User: The target is the bacterial type I-F CRISPR-associated endoribonuclease Cas6/Csy4.

Target sequence: MNYFINIKLNPSKEIQENIWLNHLYTNFHKRLYDLKVDSIGVSFPKYRLKLGNVFRIHGSQTDLGMLQEVDWIKEPLKFCYISEISLVPDGVEYRTVSRIQTTMSQSKLKRLIKRGTIKDKDIKGYKAKLFQKSLDNPYVELTSMSNGQRHRRFIQFSKLQKNSIIGKFDTFGLSKIATVPWF

Starting minibinder: NNMTPAERAFDEFLARLRAQQVRDAAEAFDELERQGLDNSPEAYARLFMEFQEKREEAIEEFLRQQ

Predicted structure:
Amino acid sequence: MNYFINIKLNPSKEIQENIWLNHLYTNFHKRLYDLKVDSIGVSFPKYRLKLGNVFRIHGSQTDLGMLQEVDWIKEPLKFCYISEISLVPDGVEYRTVSRIQTTMSQSKLKRLIKRGTIKDKDIKGYKAKLFQKSLDNPYVELTSMSNGQRHRRFIQFSKLQKNSIIGKFDTFGLSKIATVPWF
Amino acid sequence: NNMTPAERAFDEFLARLRAQQVRDAAEAFDELERQGLDNSPEAYARLFMEFQEKREEAIEEFLRQQ
């Protein structure tokens, strides 16, 4: 995973950033599904409250080459700059980029109760804090292939770490285990 | 640290919004429990969508006033 492609929305007023990203990500997912690889990841280097205007794709030179053999971005989404397949800089950090569910983490809550970290009378307050923290996660809005319904996919970023972790990515380029370079 | 006044104002707004969301969520959870829905993943998912919409509206309103 030493190569990347940047896709950056041009500063035009032709399309809203979130709408562009929703459609771009939908097309990317379709491309990954058709390609049948589990070795391509995604990151959002301009993420803050929202995912931002840069969609960065990570992989081997070979995998990214195969990805780009088909014009999966398509008009009218080409209000963007698409970089060449480029080498990841030296000295970068790493993190996971993963899907998070909208429901509270019941397993984490159960562990904290079991360990005695949270008393029974504090459970509701702790649940409310976890619920609020989940609202801070950025998201994309995707259209379901099976029923045409729109749903929000919330994205979580782990803490930065010095070492990469090798693993598999899903067809959205997300992983709870495998890291991507962060730069 | 060396934030602009606008950045500081937004951070202060966001801190207030987050605190209000925690209070409102606690009240909403009490209401779900009273309704017998406190074990319904669907009820929590619906509540989350409502909170997220209100959060986005509040942020947009704040930014419009800048």
């Amino acid at each position: 995973m030493n190569y990347f492609i940047n896709i950056k929305l041009n500063p035009s007023k032709e399309i809203q950033e979130n709408i562009w990203l929703n459609h771009l990500y939908t097309n990317f997912h379709k491309r990954l599904y058709d390609l049948k690889v589990d070795s391509i990841g995604v990151s959002f280097p301009k993420y803050r409250l929202k995912l931002g205007n840069v969609f960065r794709i990570h992989g081997s030179q070979t995998d990214l080459g195969m990805l780009q053999e088909v014009d999966w971005i398509k008009e009218p989404l080409k209000f963007c700059y698409i970089s060449e397949i480029s080498l990841v800089p030296d000295g970068v950090e790493y993190r996971t980029v993963s899907r998070i569910q909208t429901t509270m983490s019941q397993s984490k809550l159960k562990r904290l109760i079991k360990r005695g970290t949270i008393k029974d009378k504090d459970i509701k307050g702790y649940k409310a804090k976890l619920f609020q923290k989940s609202l801070d996660n950025p998201y994309v809005e995707l259209t379901s292939m099976s029923n045409g319904q729109r749903h929000r996919r919330f994205i979580q970023f782990s803490k930065l770490q010095k070492n990469s972790i090798i693993g598999k990515f899903d067809t959205f380029g997300l992983s709870k285990i495998a890291t991507v370079p962060w730069f | 640290n060396n934030m602009t006044p606008a950045e500081r104002a937004f951070d202060e707004f966001l801190a207030r919004l987050r605190a209000q969301q925690v209070r409102d969520a606690a009240e909403a959870f009490d209401e779900l429990e009273r309704q017998g829905l406190d074990n319904s993943p669907e009820a929590y998912a619906r509540l989350f969508m409502e909170f997220q919409e209100k959060r986005e509206e509040a942020i947009e309103e704040f930014l419009r006033q800048q």

Reply: All structures and binding outcomes here are a model's predictions, and none has been measured experimentally.

User: What does R18H do in the binder's first helix?

Reply: The design is much less likely to bind, by the model. Histidine still touches the target's Q132, but the salt bridge to its D136 becomes a hydrogen bond. A shorter, mostly uncharged side chain probably makes a poorer partner for that acid. The start remains the working design.

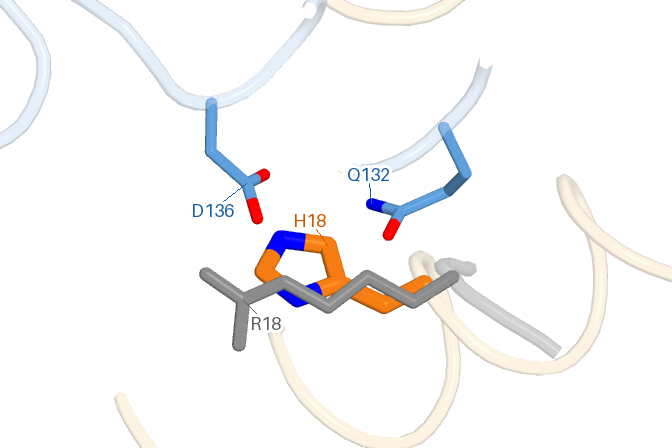
R18H beside Q132 and D136, with the old side chain gray, the new one orange and target residues blue. In every panel, a dashed line is a polar contact in that particular model; a bond that most other predictions lack is treated as absent in the text.

User: What about A45L, L47I, M49F and E56R together, in the second helix?

Reply: The modelled interaction gets far weaker, and they are dropped. No reliable binding arrangement emerges. Previously, L47 lay against the target's F131, and E56 engaged its Y139 and R152. Arginine at 56 might repel R152, but no edit can be singled out.

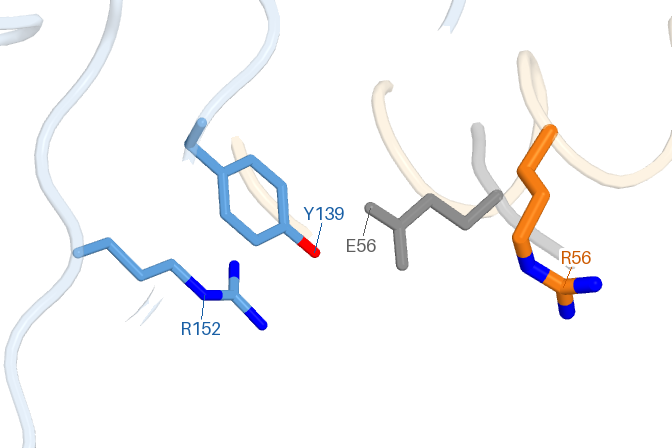
E56R with the target's Y139 and R152.

User: And Q21Y, in the first helix?

Reply: Predicted binding is about the same, so Q21 stays. Glutamine rests on the target's L135, whereas tyrosine only grazes L135 and Q132. The ring seems to find little to cover.

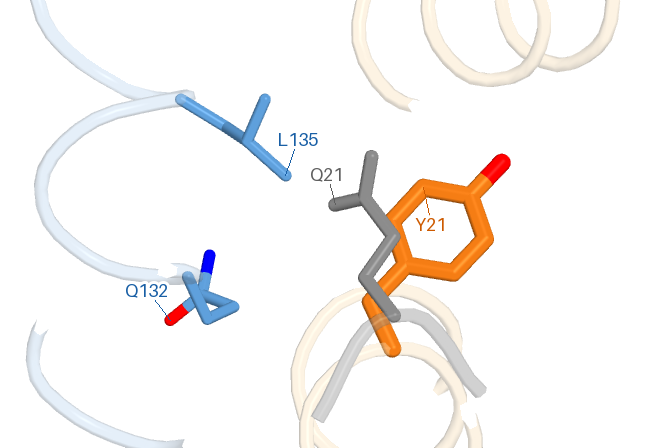
Q21Y with the target's Q132 and L135.

User: How does Y44L fare in the second helix?

Reply: The modelled interaction hardly changes, and Y44 stays. Leucine gives up a hydrogen bond to the target's K127 and only brushes its Q106, suggesting that bond is dispensable.

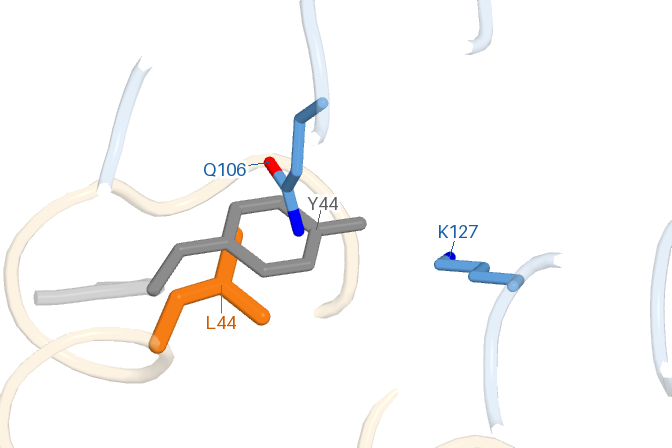
Y44L with the target's Q106 and K127.

User: What about A45W next door?

Reply: By the model, this design is more likely to bind, and it becomes the working design. Alanine makes no lasting contact, while tryptophan reaches the target's T102. The binder's Y44 also trades its hydrogen bond for packing against the target's Q106 and F131. The large ring probably helps by covering more surface.

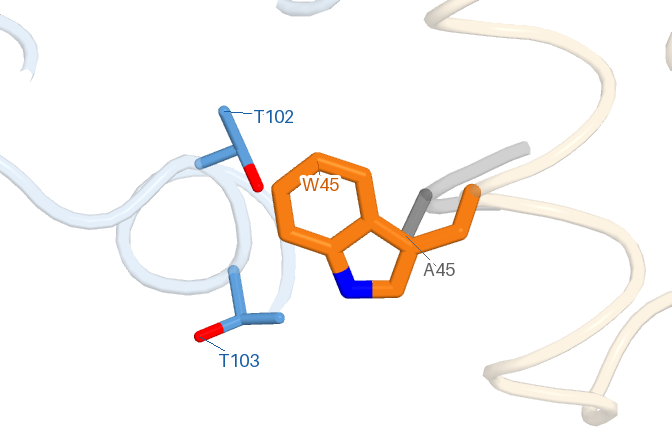
A45W with the target's T102 and T103.

User: What happens with V22H, in the first helix?

Reply: The modelled interaction gets weaker, so V22 is retained. Valine nestles against the target's A128, K129 and Q132. Histidine instead hydrogen-bonds to Q132 and D136, leaving A128 and K129, and the binder's A25 also loses A128. The new polar contacts apparently cannot replace that compact fit.

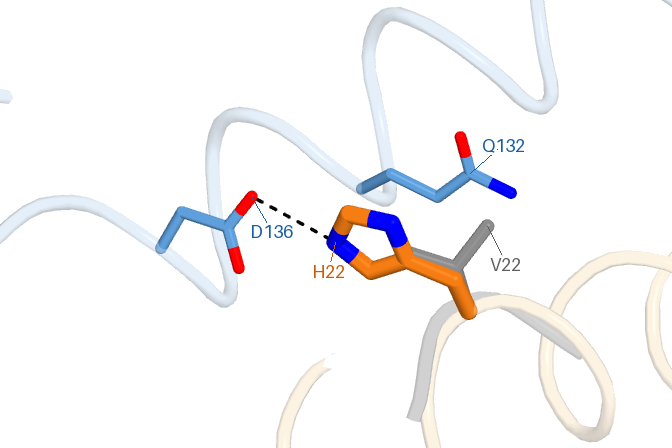
V22H with the target's Q132 and D136, the old binder overlaid on the new pose.

User: And F48M, in the second helix?

Reply: Binding becomes less likely, by the model, and F48 stays. Phenylalanine spans the target's T102, F131, S134, L135 and F154. Methionine misses T102 and F154, and the binder's W45 loses T102 too. This largely hydrophobic patch seems to prefer a broad, rigid ring.

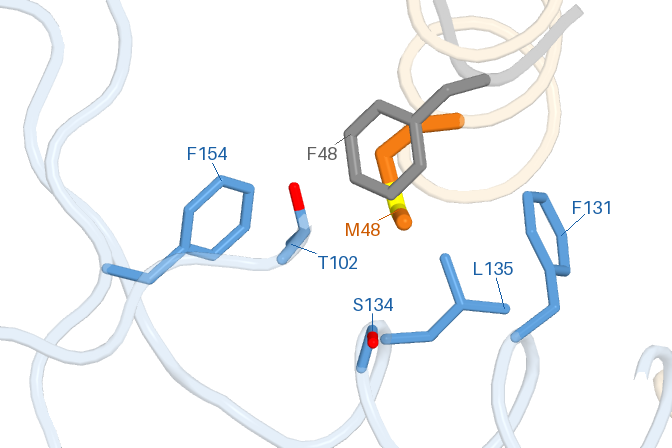
F48M with the target's T102, F131, S134, L135 and F154.

User: What do Q21F, A26W, Y44W and E56Y do across both helices?

Reply: They weaken the modelled interaction and are discarded. Each new ring finds target contacts: F21 with F131 and Q132, W26 with K124, W44 with I113, K127 and F131, and Y56 with Y139, R152 and F154. However, the binder shifts, breaking R18's salt bridge to the target's D136 and V22's contact with its A128. The combined bulk may displace more useful interactions.

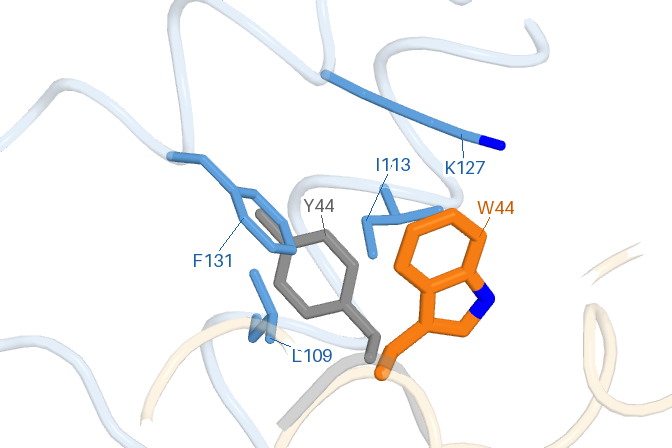
Y44W with the target's L109, I113, K127 and F131, the old binder overlaid on the new pose.

User: What about D30E, D38E, W45A and K54Q?

Reply: The design is less likely to bind, by the model, so none is kept. E30 preserves the salt bridge to the target's K124, while loop residue E38 and helix residue Q54 make no lasting contact. A45 gives up the target's T102. Undoing the earlier tryptophan gain is a plausible cause, though this trial doesn't isolate it.

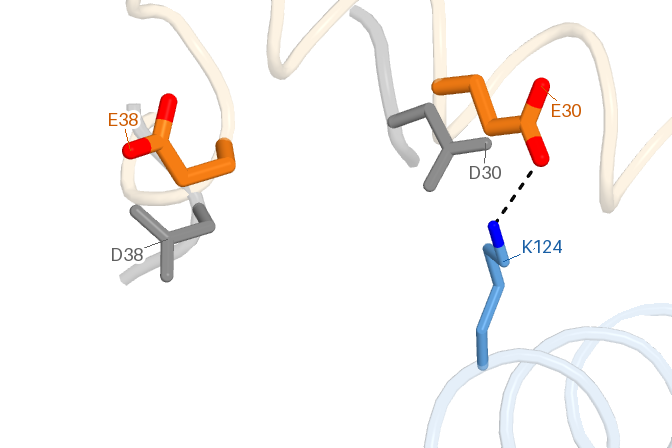
D30E and D38E with the target's K124.

User: How about Q52S, in the second helix?

Reply: The modelled interaction gets stronger, and S52 joins the working design. Serine keeps glutamine's hydrogen bond to the target's R152 but no longer touches its F154. The binder's E56 now rests on the target's Y139. A smaller polar residue may let its neighbours settle better, though the contacts don't fully explain the gain.

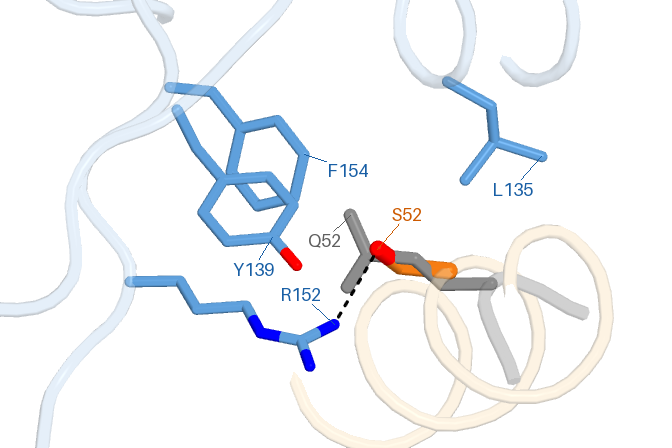
Q52S with the target's L135, Y139, R152 and F154.

User: What does R18K do?

Reply: It weakens the modelled interaction, so R18 stays. Lysine retains both the contact with the target's Q132 and the salt bridge to its D136, although the binder's R55 stops packing against D136. Charge alone appears insufficient, and arginine's reach and flat, hydrogen-bonding tip may matter.

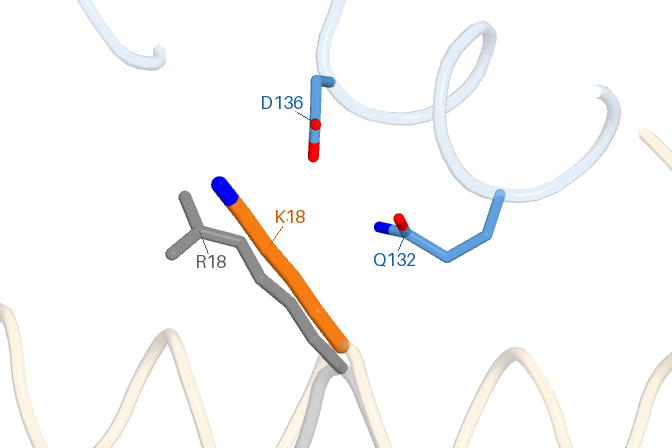
R18K with the target's Q132 and D136.

User: And F10H, E33L, F48D and E56L together?

Reply: By the model, binding is far less likely, and the set is dropped. No dependable pose remains. Previously, F10 covered the target's L49, E33 grazed its K124, and E56 engaged its K50 and Y139. Placing a charge at 48, against the target's F131, L135 and F154, is probably costly, but the other edits may contribute.

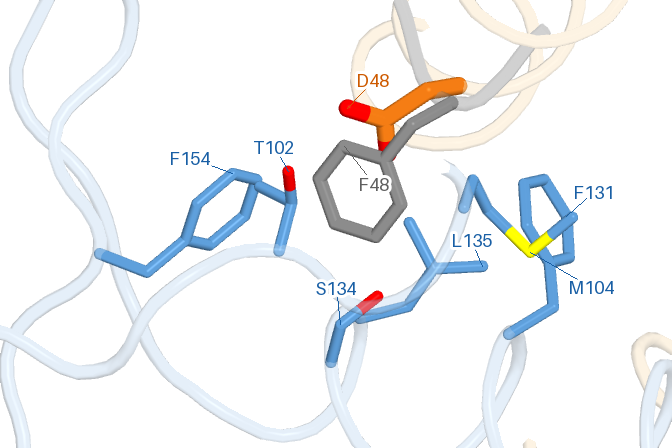
F48D with the target's T102, M104, F131, S134, L135 and F154.

User: What about R18M, Q21M, A26V and E53D?

Reply: The modelled interaction gets much weaker, leaving the working design unchanged. M21 only skims the target's L135, V26 reaches its K124, and D53 gains a salt bridge to its R152. But M18 cannot pair with the target's D136, and R55 loses its hydrogen bond to the target's L135 backbone. The result fits the other substitutions at 18 without isolating that edit.

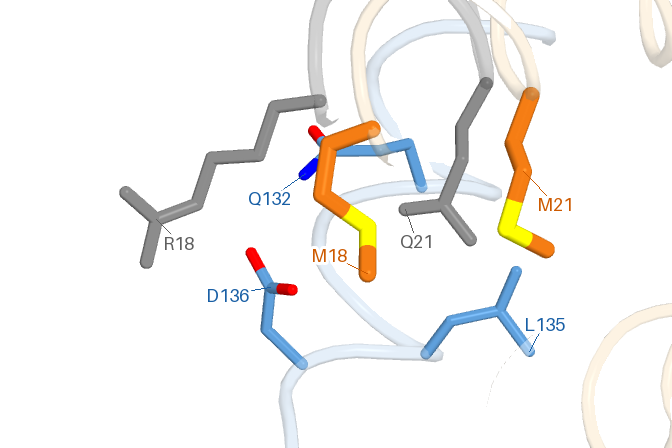
R18M and Q21M with the target's Q132, L135 and D136.

User: How do A25F, A26V, F29D and R55K fare?

Reply: The design is about as likely to bind, by the model, and they are not adopted. D29 trades phenylalanine's packing on the target's K127, A128 and F131 for salt bridges to K124 and K127. F25 covers the vacated residues, and V26 touches K124. K55 keeps the hydrogen bond to the target's L135 backbone but loses D136. Gains and losses may cancel.

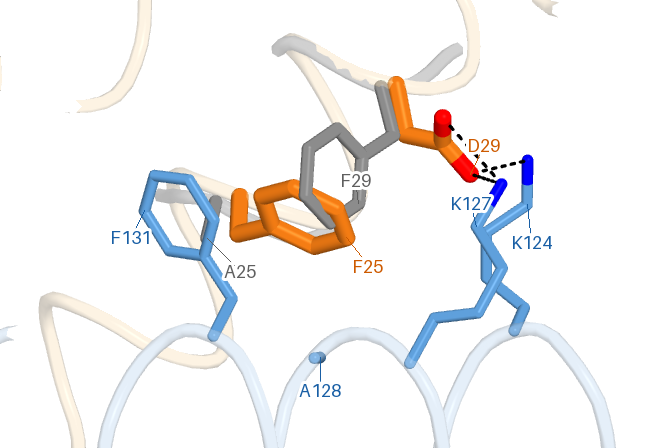
F29D and A25F with the target's K124, K127, A128 and F131.

User: And A6S, V22L, E42A and F48M?

Reply: This set makes the modelled interaction far weaker and is discarded. Positions 6 and 42 have no lasting target contact before or after. L22 loses the target's Q132, and R55 packs less against its L135 and D136. M48 keeps phenylalanine's partners this time, so lost contacts at 48 don't explain the drop, although that edit was unfavorable alone.

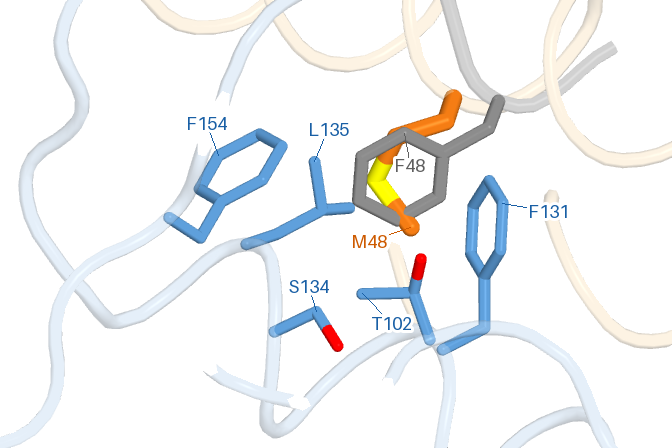
F48M with the target's T102, F131, S134, L135 and F154.

User: What does Y44Q do?

Reply: The modelled interaction is essentially unchanged, and Y44 stays. Tyrosine lies against the target's T102 and F131, while glutamine merely brushes its T103 and F131. As with leucine, the ring appears unnecessary.

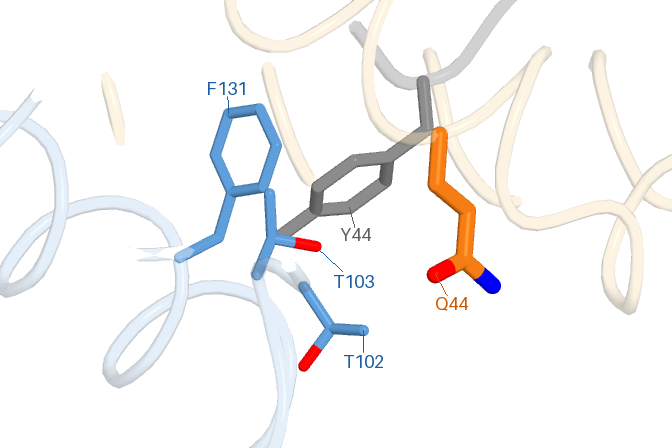
Y44Q with the target's T102, T103 and F131.

User: What about A26K, N39D, P41T and Y44Q together?

Reply: The design is more likely to bind, by the model, and all four enter the working design. K26 reaches the target's G125, where alanine only grazed its A128. Loop residue 39 still has no lasting contact, T41 gives up proline's contact with the target's T103, and Q44 touches only lightly. The binder's W45 and F48 now meet T103, which may explain the gain. Y44Q alone was neutral, so at least one other edit probably contributes.

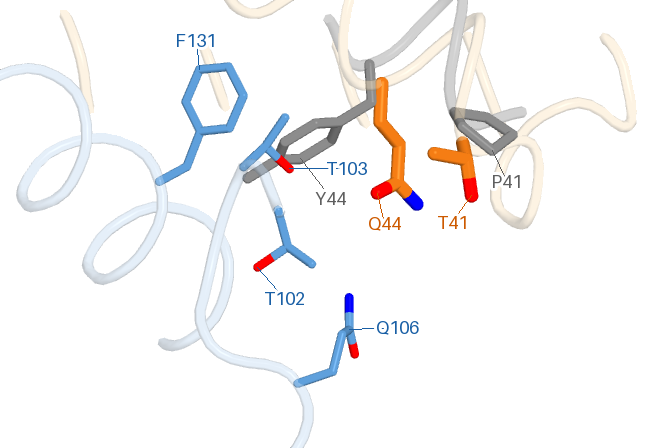
Y44Q and P41T with the target's T102, T103, Q106 and F131.

User: Which design is best overall, and what does this target want?

Reply: The best carries A26K, N39D, P41T, Y44Q, A45W and Q52S. By the model, it is far more likely to bind than the start.

Final sequence: NNMTPAERAFDEFLARLRAQQVRDAKEAFDELERQGLDDSTEAQWRLFMEFSEKREEAIEEFLRQQ

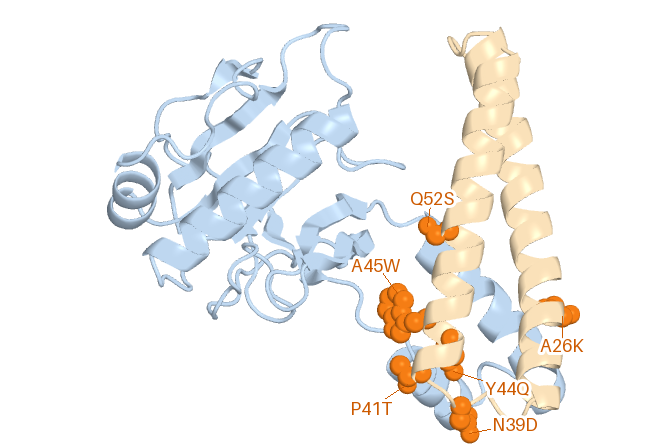
The final complex, with the target pale blue, the binder pale orange and side chains that differ from the start as orange spheres.

The predictions favor a hydrophobic centre around the target's F131, L135 and F154, with phenylalanine at binder position 48, supported by A25, F29, L47 and F51. They also favor tryptophan at 45 against target residues 101 to 103, compact valine at 22 against the target's A128, and small, polar serine at 52 beside its R152.

Around that centre, arginine at 18 is preferred for the target's D136, which R55 also engages. The binder's D30 and E33 pair with the target's K124, E56 pairs with its K50, and F10 and L14 cover its L49, though none of these was tested alone. Binder positions 21 and 44 appear tolerant.

The predictions argue against replacing R18, even with lysine, giving up the ring at 48, or putting histidine at 22. Adding several bulky rings at once also looks unfavorable, since their new contacts can come at the expense of established ones.